The target is a redoxin domain-containing protein from Flavobacterium profundi, possibly just one domain of it, and the binder is a nanobody.

Target sequence: MHSKMKNNFILVFLLCNFCWSQNFDEGTGLSKLNVGDTIPEFKFTNLEGHLINSTEYSGKYIYINFFATWCEPCIREMKLIEKDIWEIHKSNSNFIILSFGREDTDDDIKKFINQRKFTFPIFPDKDRTIYNLFAVSFIPRNYIINPEGIIIYSEGGFYKEEFEKMKEKLNLLLSK

Starting nanobody: EVQLVESGGGLVQAGGSLRLSCVASGITISSHAMAWYRQPPGNERDWVATIKGGRTKYADSVKGRFTVSRDNAKNTLYLQMNSLEPEDTATYYCWDSWEDIWGQGTLVTVSS

This is the structural model for those sequences.
Amino acid sequence: MHSKMKNNFILVFLLCNFCWSQNFDEGTGLSKLNVGDTIPEFKFTNLEGHLINSTEYSGKYIYINFFATWCEPCIREMKLIEKDIWEIHKSNSNFIILSFGREDTDDDIKKFINQRKFTFPIFPDKDRTIYNLFAVSFIPRNYIINPEGIIIYSEGGFYKEEFEKMKEKLNLLLSK
Amino acid sequence: EVQLVESGGGLVQAGGSLRLSCVASGITISSHAMAWYRQPPGNERDWVATIKGGRTKYADSVKGRFTVSRDNAKNTLYLQMNSLEPEDTATYYCWDSWEDIWGQGTLVTVSS
């Protein structure tokens, strides 16, 4: 008699091992800056042509998001960022989101904002100048920077469970 | 109350070893990225080592000599310092990324 029943216990165990062993970006070399590193000063231009220096945000918690306007996983994450982070914390003077469209032009970002109606700050990073300070490849990427300029959170890719952990972390830090 | 308390500092001869401990209370540190920093006399605070999950990262000046580890059952972060040099003289601080908090520091003095 031939049993066709697969050992579900073994399959579940293997899947659980992959889940438990999942590591993020740190240690892969794909992120140039990691938790504990101090971010460099950088400059960028908003859509009105005004030059902004990152040091203007010193003393705040800074959520840095890297996306591209064509990146569907990024856009799914940005909907959660709008609803679950920005809508909650946008009135907190100790917090800001800076979202950079990797290789997106000014026109790409203008069109994107008009179509998607996100309300947190979004900027072009046409030449990858800002992205290249932080990472080598892959989007989305998210970093949280403390008031001293130290990276306290760094993740590549979009994973719902990790988003929920990051959300819990921000709520804790900003409620102090 | 969330606290980090460092201990294990002291005076040691060059070439010697010390083990620093950082005991956390009020939080569970098992999944947190945690780090050691040091502040040499009259200088700014420098990064030494980070641990997150099973991964570790070290400043070039301490690679091969220092080892960061964590004992989750004791809620304690460790820094094993071997082959100590006079330039390792500093106050050593423990940092927790999740709470964004620092310990009070423990002084390590390495005599020549």

The site combines loops around target Glu26 and Asn34 to Asp37, strands carrying Tyr61, Asn146 and Ile150 to Glu155, and a helix bearing Lys165 and Lys169. Residues are numbered sequentially along each chain, not by an antibody scheme. All structures and binding outcomes here are computed estimates, and none has been measured. Each variant is made from the running best, initially the starting nanobody, and compared with it.

What's the effect of Ala33Tyr + Ile101Asn on binding to the target?

Prediction: Negative. Binder Ala33, in CDR1, rests against target Val35, while Ile101, in CDR3, has no consistent contact. The variant cannot be placed reliably on the target. Tyrosine may crowd Val35, though either mutation could be responsible.

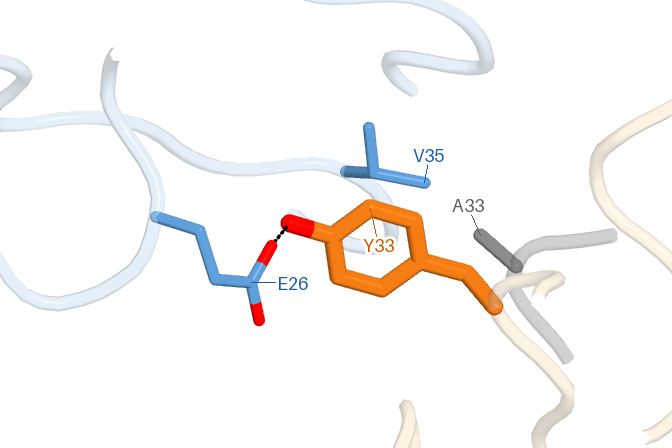
Ala33Tyr near target Glu26 and Val35, with the old side chain gray, the new one orange and target residues blue. In every panel, a dashed line is a polar contact in that particular model; the text goes by what most predictions agree on, which may be fewer bonds.

True or false: with Ala33Met alone, the binder no longer binds the target as well as the running best.

Prediction: True, it binds less well, and its placement is uncertain. Methionine is hydrophobic, like target Val35, but much longer than alanine. Together with the tyrosine variant, this suggests little spare room at position 33.

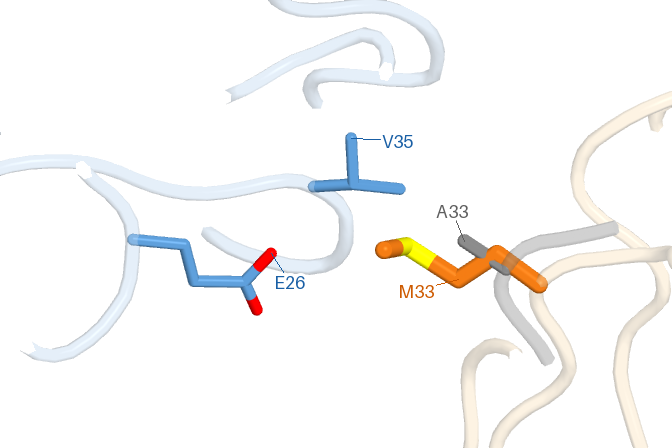
Ala33Met near target Glu26 and Val35.

Is binding to the target enhanced by the Lys57Arg variant?

Prediction: Yes, greatly enhanced. Binder Lys57, in CDR2, forms a salt bridge with target Asp37. Arginine keeps it, lies against Asn34 and hydrogen-bonds to the Val35 backbone. Its broad guanidinium group can donate hydrogen bonds in several directions, which probably suits this loop better than lysine's amine. This becomes the running best.

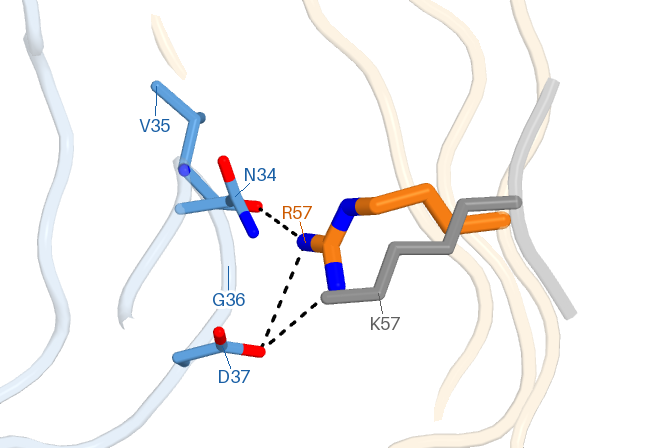
Lys57Arg beside target Asn34, Val35, Gly36 and Asp37.

What's the effect of Ser97Asn + Asp100Pro, both in CDR3, on binding?

Prediction: Strongly negative. In the running best, the binder's Ser97 backbone hydrogen-bonds to target Lys169, and Asp100 hydrogen-bonds to target Tyr61 and Asn146. No dependable complex emerges for the variant. Proline cannot replace the carboxylate's bonds, and asparagine adds bulk, so both are suspects.

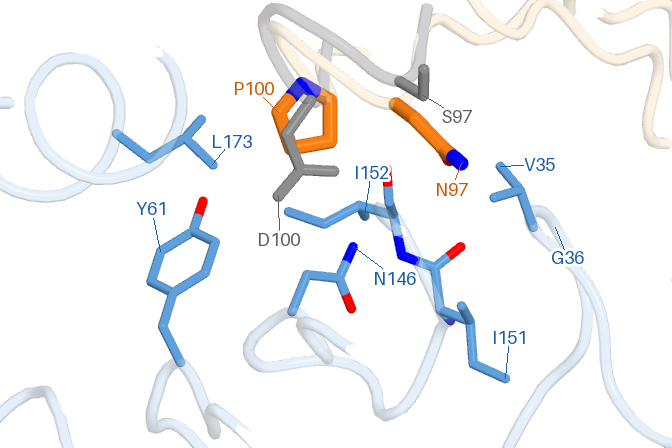
Ser97Asn + Asp100Pro laid onto the earlier design's pose, near target Val35, Tyr61, Asn146 and Ile152.

True or false: with Arg57Tyr, the binder no longer binds as well as the running best.

Prediction: True, it binds far less well, with no trustworthy pose. Tyrosine is large and can hydrogen-bond, but it lacks the positive charge to pair with target Asp37. Size alone seems no substitute for arginine's chemistry.

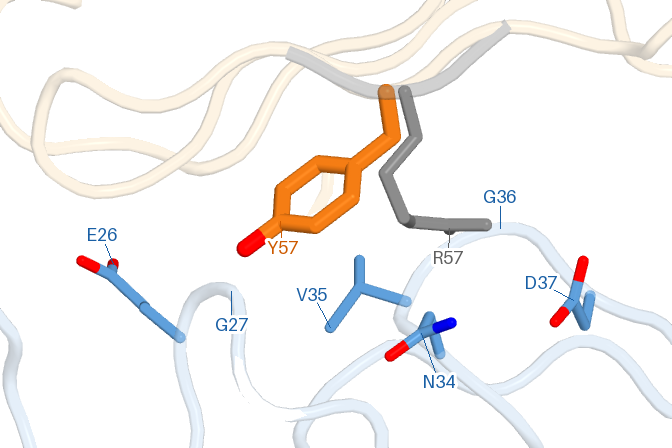
Arg57Tyr near target Asn34, Val35 and Asp37.

Is binding enhanced by the Ser97Ile variant?

Prediction: No, sharply diminished, and the binder finds no convincing position. Serine's bond to target Lys169 uses the backbone, which isoleucine also has. The likelier trouble is fitting a bulky, branched side chain near target Ile152.

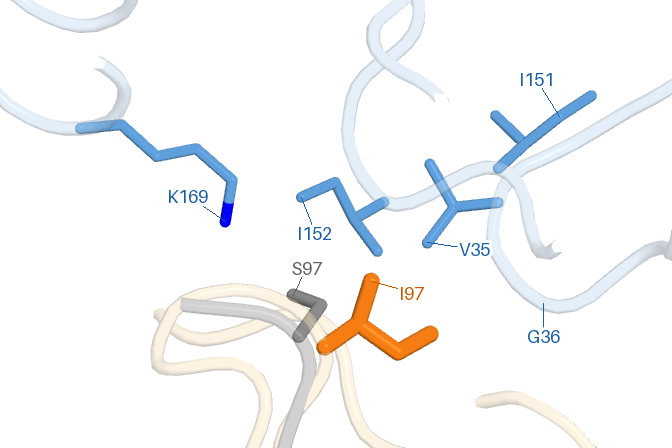
Ser97Ile laid onto the earlier design's pose, near target Val35, Ile152 and Lys169.

What's the effect of Arg57Pro + Asp100Tyr on binding?

Prediction: Strongly negative. The binder gives up both the arginine that pairs with target Asp37 and the carboxylate that bonds to Tyr61 and Asn146. The resulting complex is too uncertain to interpret, and the blame cannot be divided.

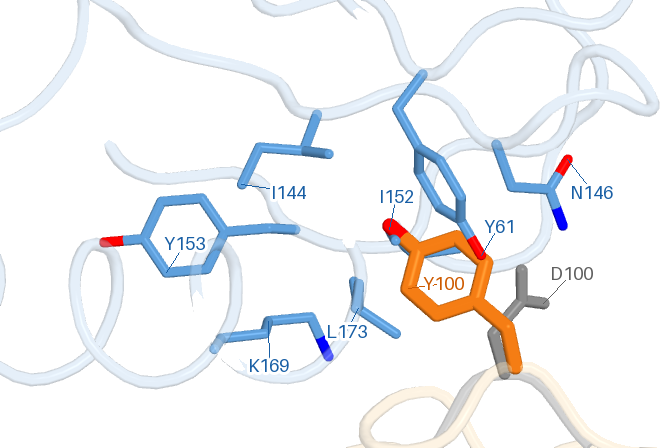
Asp100Tyr laid onto the earlier design's pose, near target Tyr61, Asn146 and Ile152.

True or false: with Asp100Ala, the binder no longer binds as well as the running best.

Prediction: True, it binds far less well and has no reliable placement. Alanine is too small to make crowding likely, so this mutation points to the lost hydrogen bonds with target Tyr61 and Asn146. Their loss could also account for the proline and tyrosine results here.

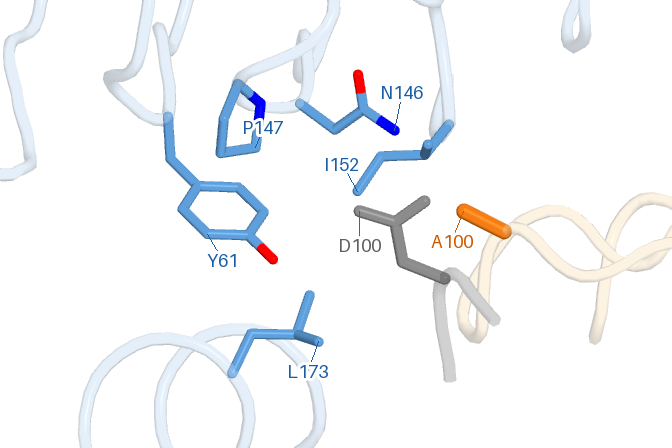
Asp100Ala near target Tyr61 and Asn146.

Is binding enhanced by the His32Tyr + Gly53Asn variant?

Prediction: Yes, enhanced. Neither original residue holds a consistent contact. Binder Tyr32, in CDR1, now lies against target Tyr153 and Glu155, hydrogen-bonding to Glu155 and the Ser154 backbone. Asn53, in CDR2, only grazes Glu155. The contacts point to tyrosine, whose ring and hydroxyl suit this strand, but the pair is not separated.

Elsewhere, binder Lys52 gains contact with target Val35, Ser97 trades its Lys169 bond for packing against Ile152, and Glu99 switches its salt bridge from Lys176 to Lys169. Both mutations are carried forward.

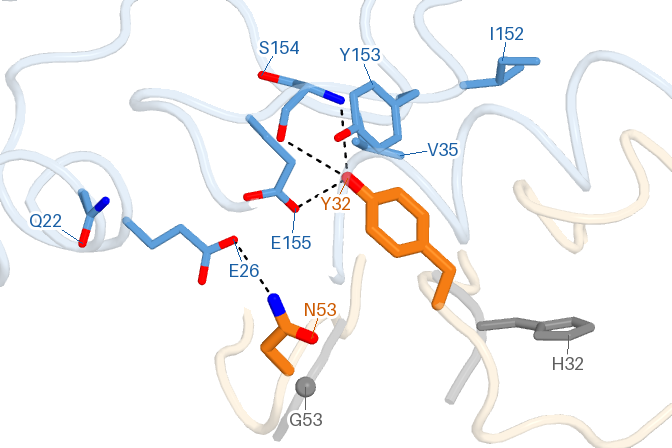
His32Tyr + Gly53Asn near target Tyr153, Ser154 and Glu155.

What's the effect of Ser97Ala + Glu99Val on binding?

Prediction: Positive. In CDR3, binder Ala97 keeps the packing against target Ile152 and regains the backbone bond to Lys169. Val99 gives up glutamate's salt bridge and merely brushes Lys169, Leu172, Leu173 and Lys176, while Tyr32 stops packing against Glu155. Less polar side chains may suit the nearby isoleucine and leucines, and the salt bridge appears dispensable. Both mutations join the running best.

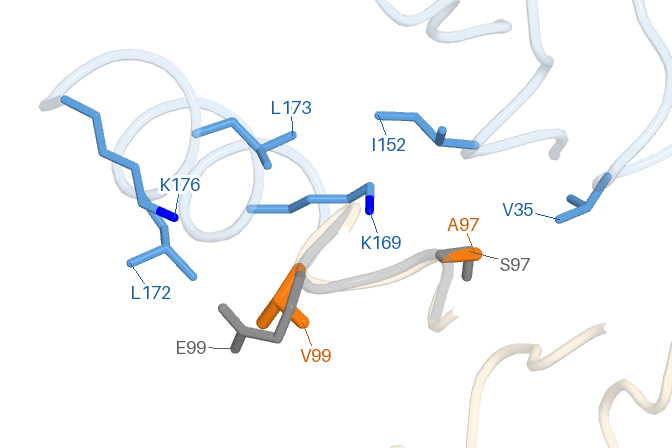
Ser97Ala + Glu99Val near target Ile152, Lys169, Leu172, Leu173 and Lys176.

True or false: with Trp95Tyr + Ala97Pro, the binder no longer binds as well as the running best.

Prediction: True, it binds less well. Binder Trp95, in CDR3, spans target Val35, Gly36, Ile150 and Ile152. Tyrosine keeps only Ile152 of these and adds a hydrogen bond to Asn146. Pro97 retains alanine's contacts and also meets Val35, while Ala33 loses it.

Binder Tyr32, Trp47 and Thr50 pick up contacts too, yet these gains apparently fall short. The smaller ring's poorer cover of the hydrophobic patch is a plausible cause, though proline may contribute.

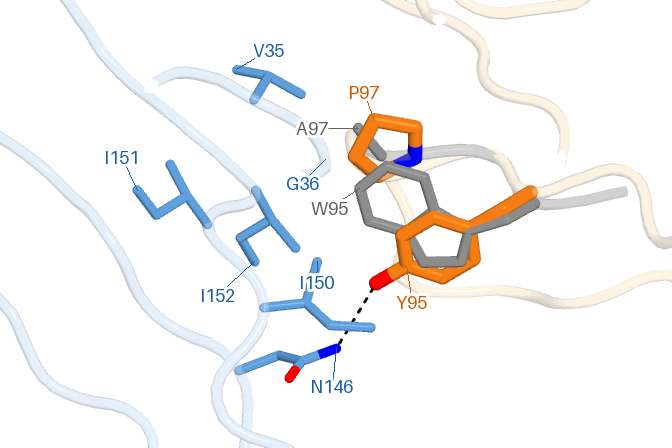
Trp95Tyr + Ala97Pro near target Val35, Gly36, Asn146, Ile150 and Ile152.

Is binding enhanced by the Tyr32Arg variant?

Prediction: No, greatly diminished. In the running best, binder Tyr32 packs against target Val35 and Tyr153 and bonds to Ser154 and Glu155. Arginine might seem a natural partner for that glutamate, but it settles into no lasting contact, and Ala33 loses Val35 too. Tyrosine's rigid ring with a polar tip appears to matter more than complementary charge.

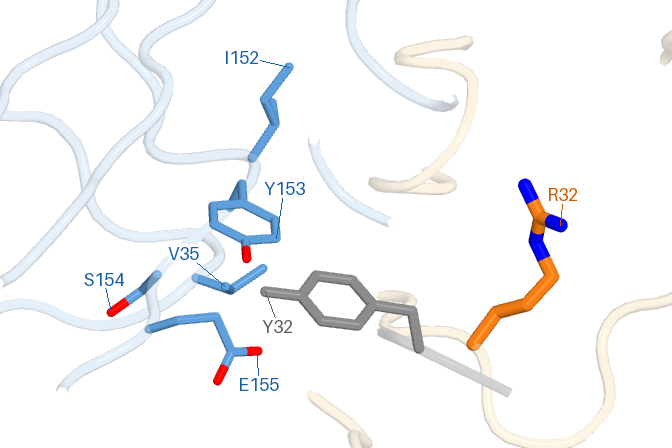
Tyr32Arg near target Val35, Tyr153, Ser154 and Glu155.

What's the effect of Arg55Gln + Ala97Tyr on binding?

Prediction: Strongly negative. Binder Arg55, in CDR2, only skims target Glu26 and Gly27, whereas Ala97 sits against Ile152. The variant yields no credible pose. Crowding by tyrosine would fit the asparagine and isoleucine results at 97, but an effect of Gln55 cannot be excluded.

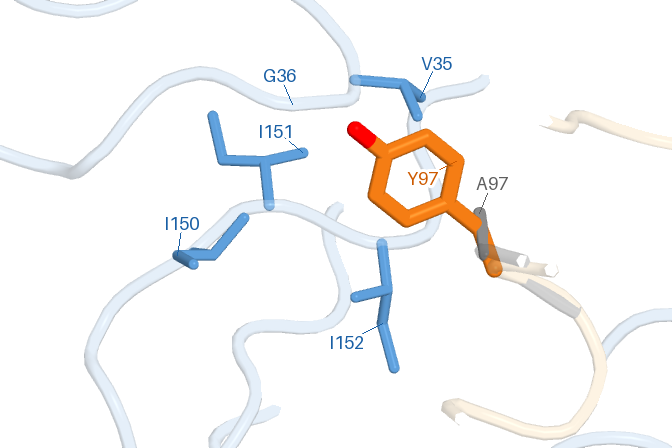
Ala97Tyr near target Val35, Ile150 and Ile152.

True or false: with Arg57Lys + Ala97Ser, the binder no longer binds as well as the running best.

Prediction: True, it binds less well. Both mutations restore starting residues. Binder Ser97 makes the same contacts as alanine. Lys57 keeps the salt bridge with target Asp37 and touches Phe24, but loses Asn34 and the Val35 backbone bond. This agrees with arginine's earlier advantage, although serine may share the cost.

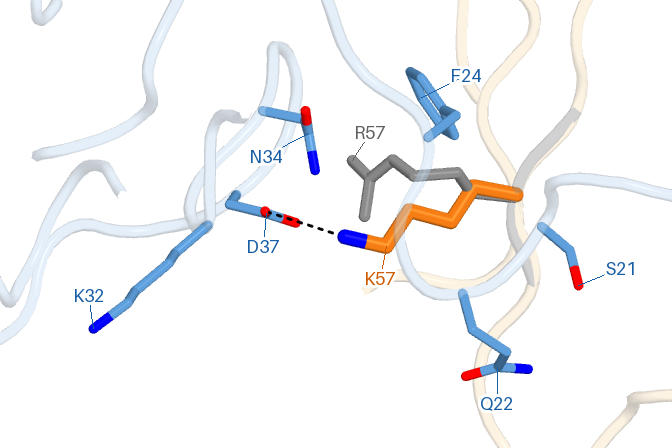
Arg57Lys, with the old binder laid onto the new pose, near target Phe24, Asn34 and Asp37.

Is binding enhanced by the Thr50Ser + Val99Thr variant?

Prediction: No, essentially unaltered. Binder Thr50, in CDR2, lightly touches target Val35 and Gly36, and serine still brushes Val35. Thr99, like valine, only skirts the helix, while Arg55 moves against Glu26. Conservative changes at such marginal contacts seem to matter little, and the running best stays.

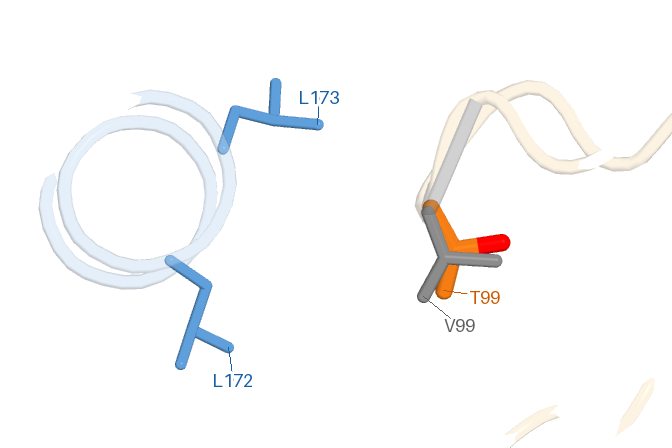
Val99Thr near target Leu172 and Leu173.

What's the effect of Lys52Thr + Trp98Tyr on binding?

Prediction: Strongly negative. Binder Lys52, in CDR2, forms salt bridges with target Glu26 and Glu155, bonds to the Ser154 backbone and touches Val35. Short, neutral threonine keeps none of this. In CDR3, Trp98 lies against target Tyr153, Lys165 and Lys169, but tyrosine holds only Lys169. Binder Tyr32 also loses Val35, Tyr153 and Ser154. Either mutation could drive the decline.

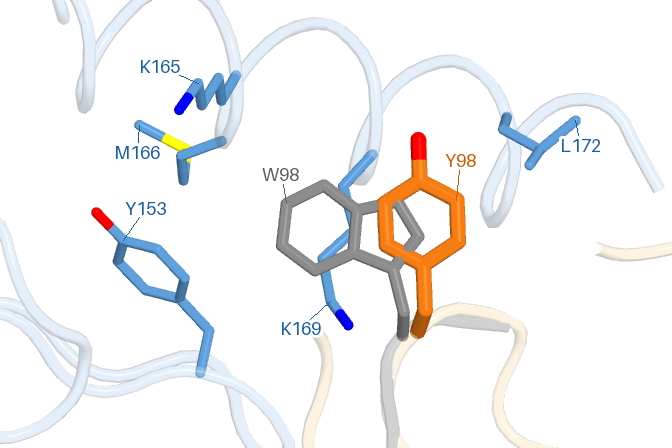
Trp98Tyr near target Tyr153, Lys165 and Lys169.

True or false: with Arg55Gly + Trp98Tyr, the binder no longer binds as well as the running best.

Prediction: True, it binds far less well. Glycine drops Arg55's faint contacts. Binder Tyr98 keeps target Lys169 and reaches Leu172, but again misses Tyr153 and Lys165. Binder Asp100 gains packing against Tyr61, while Tyr32 loses Val35 and Ser154, and framework Arg45 loses its salt bridge with Glu148. The shared Trp98Tyr suggests that tryptophan's broad ring helps seat the binder, though it is never tested alone.

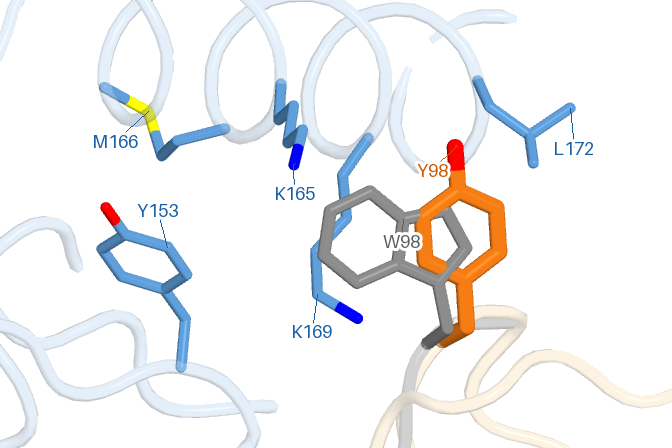
Trp98Tyr near target Tyr153, Lys165, Lys169 and Leu172.

The best design overall carries His32Tyr + Gly53Asn + Lys57Arg + Ser97Ala + Glu99Val. Its interface is modelled with confidence, and it is predicted to bind far better than the starting nanobody.

Final sequence: EVQLVESGGGLVQAGGSLRLSCVASGITISSYAMAWYRQPPGNERDWVATIKNGRTRYADSVKGRFTVSRDNAKNTLYLQMNSLEPEDTATYYCWDAWVDIWGQGTLVTVSS

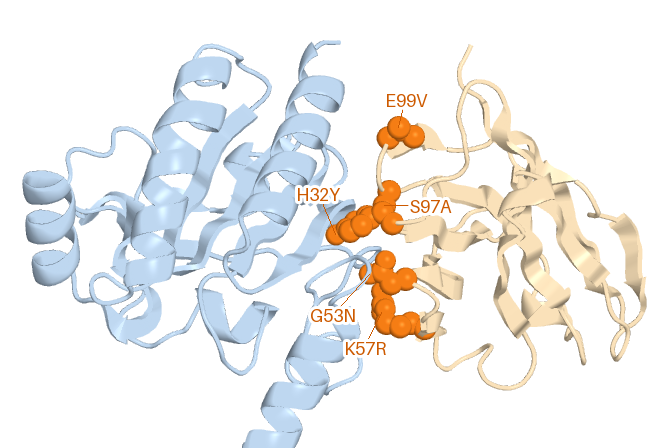
The final complex, with the target pale blue, the binder pale orange and side chains that differ from the start as orange spheres.

For this target, the predictions favor a hydrophobic center surrounded by well-matched polar groups. Binder Trp95 covers target Val35, Ile150 and Ile152, and Trp98 lies between Tyr153 and the helix lysines. Around them, single mutations support arginine at 57 for the Asp37 loop, aspartate at 100 for Tyr61 and Asn146, and tyrosine at 32 for the strand from Tyr153 to Glu155. Lysine at 52 suits target Glu26 and Glu155, although its case, like that of the tryptophans, rests on paired mutations. Framework Tyr37, Arg45 and Trp102 add contacts with target Gly36, Glu148 and Ile150, respectively, but are untested.

The predictions also favor small side chains at binder positions 33 and 97, with alanine at both in the best design, while 50 and 99 tolerate conservative changes. They argue against adding bulk at 33 or 97, shrinking Trp95 or Trp98, removing the charges at 52, 57 or 100, and trading Tyr32's ring for a flexible positive side chain.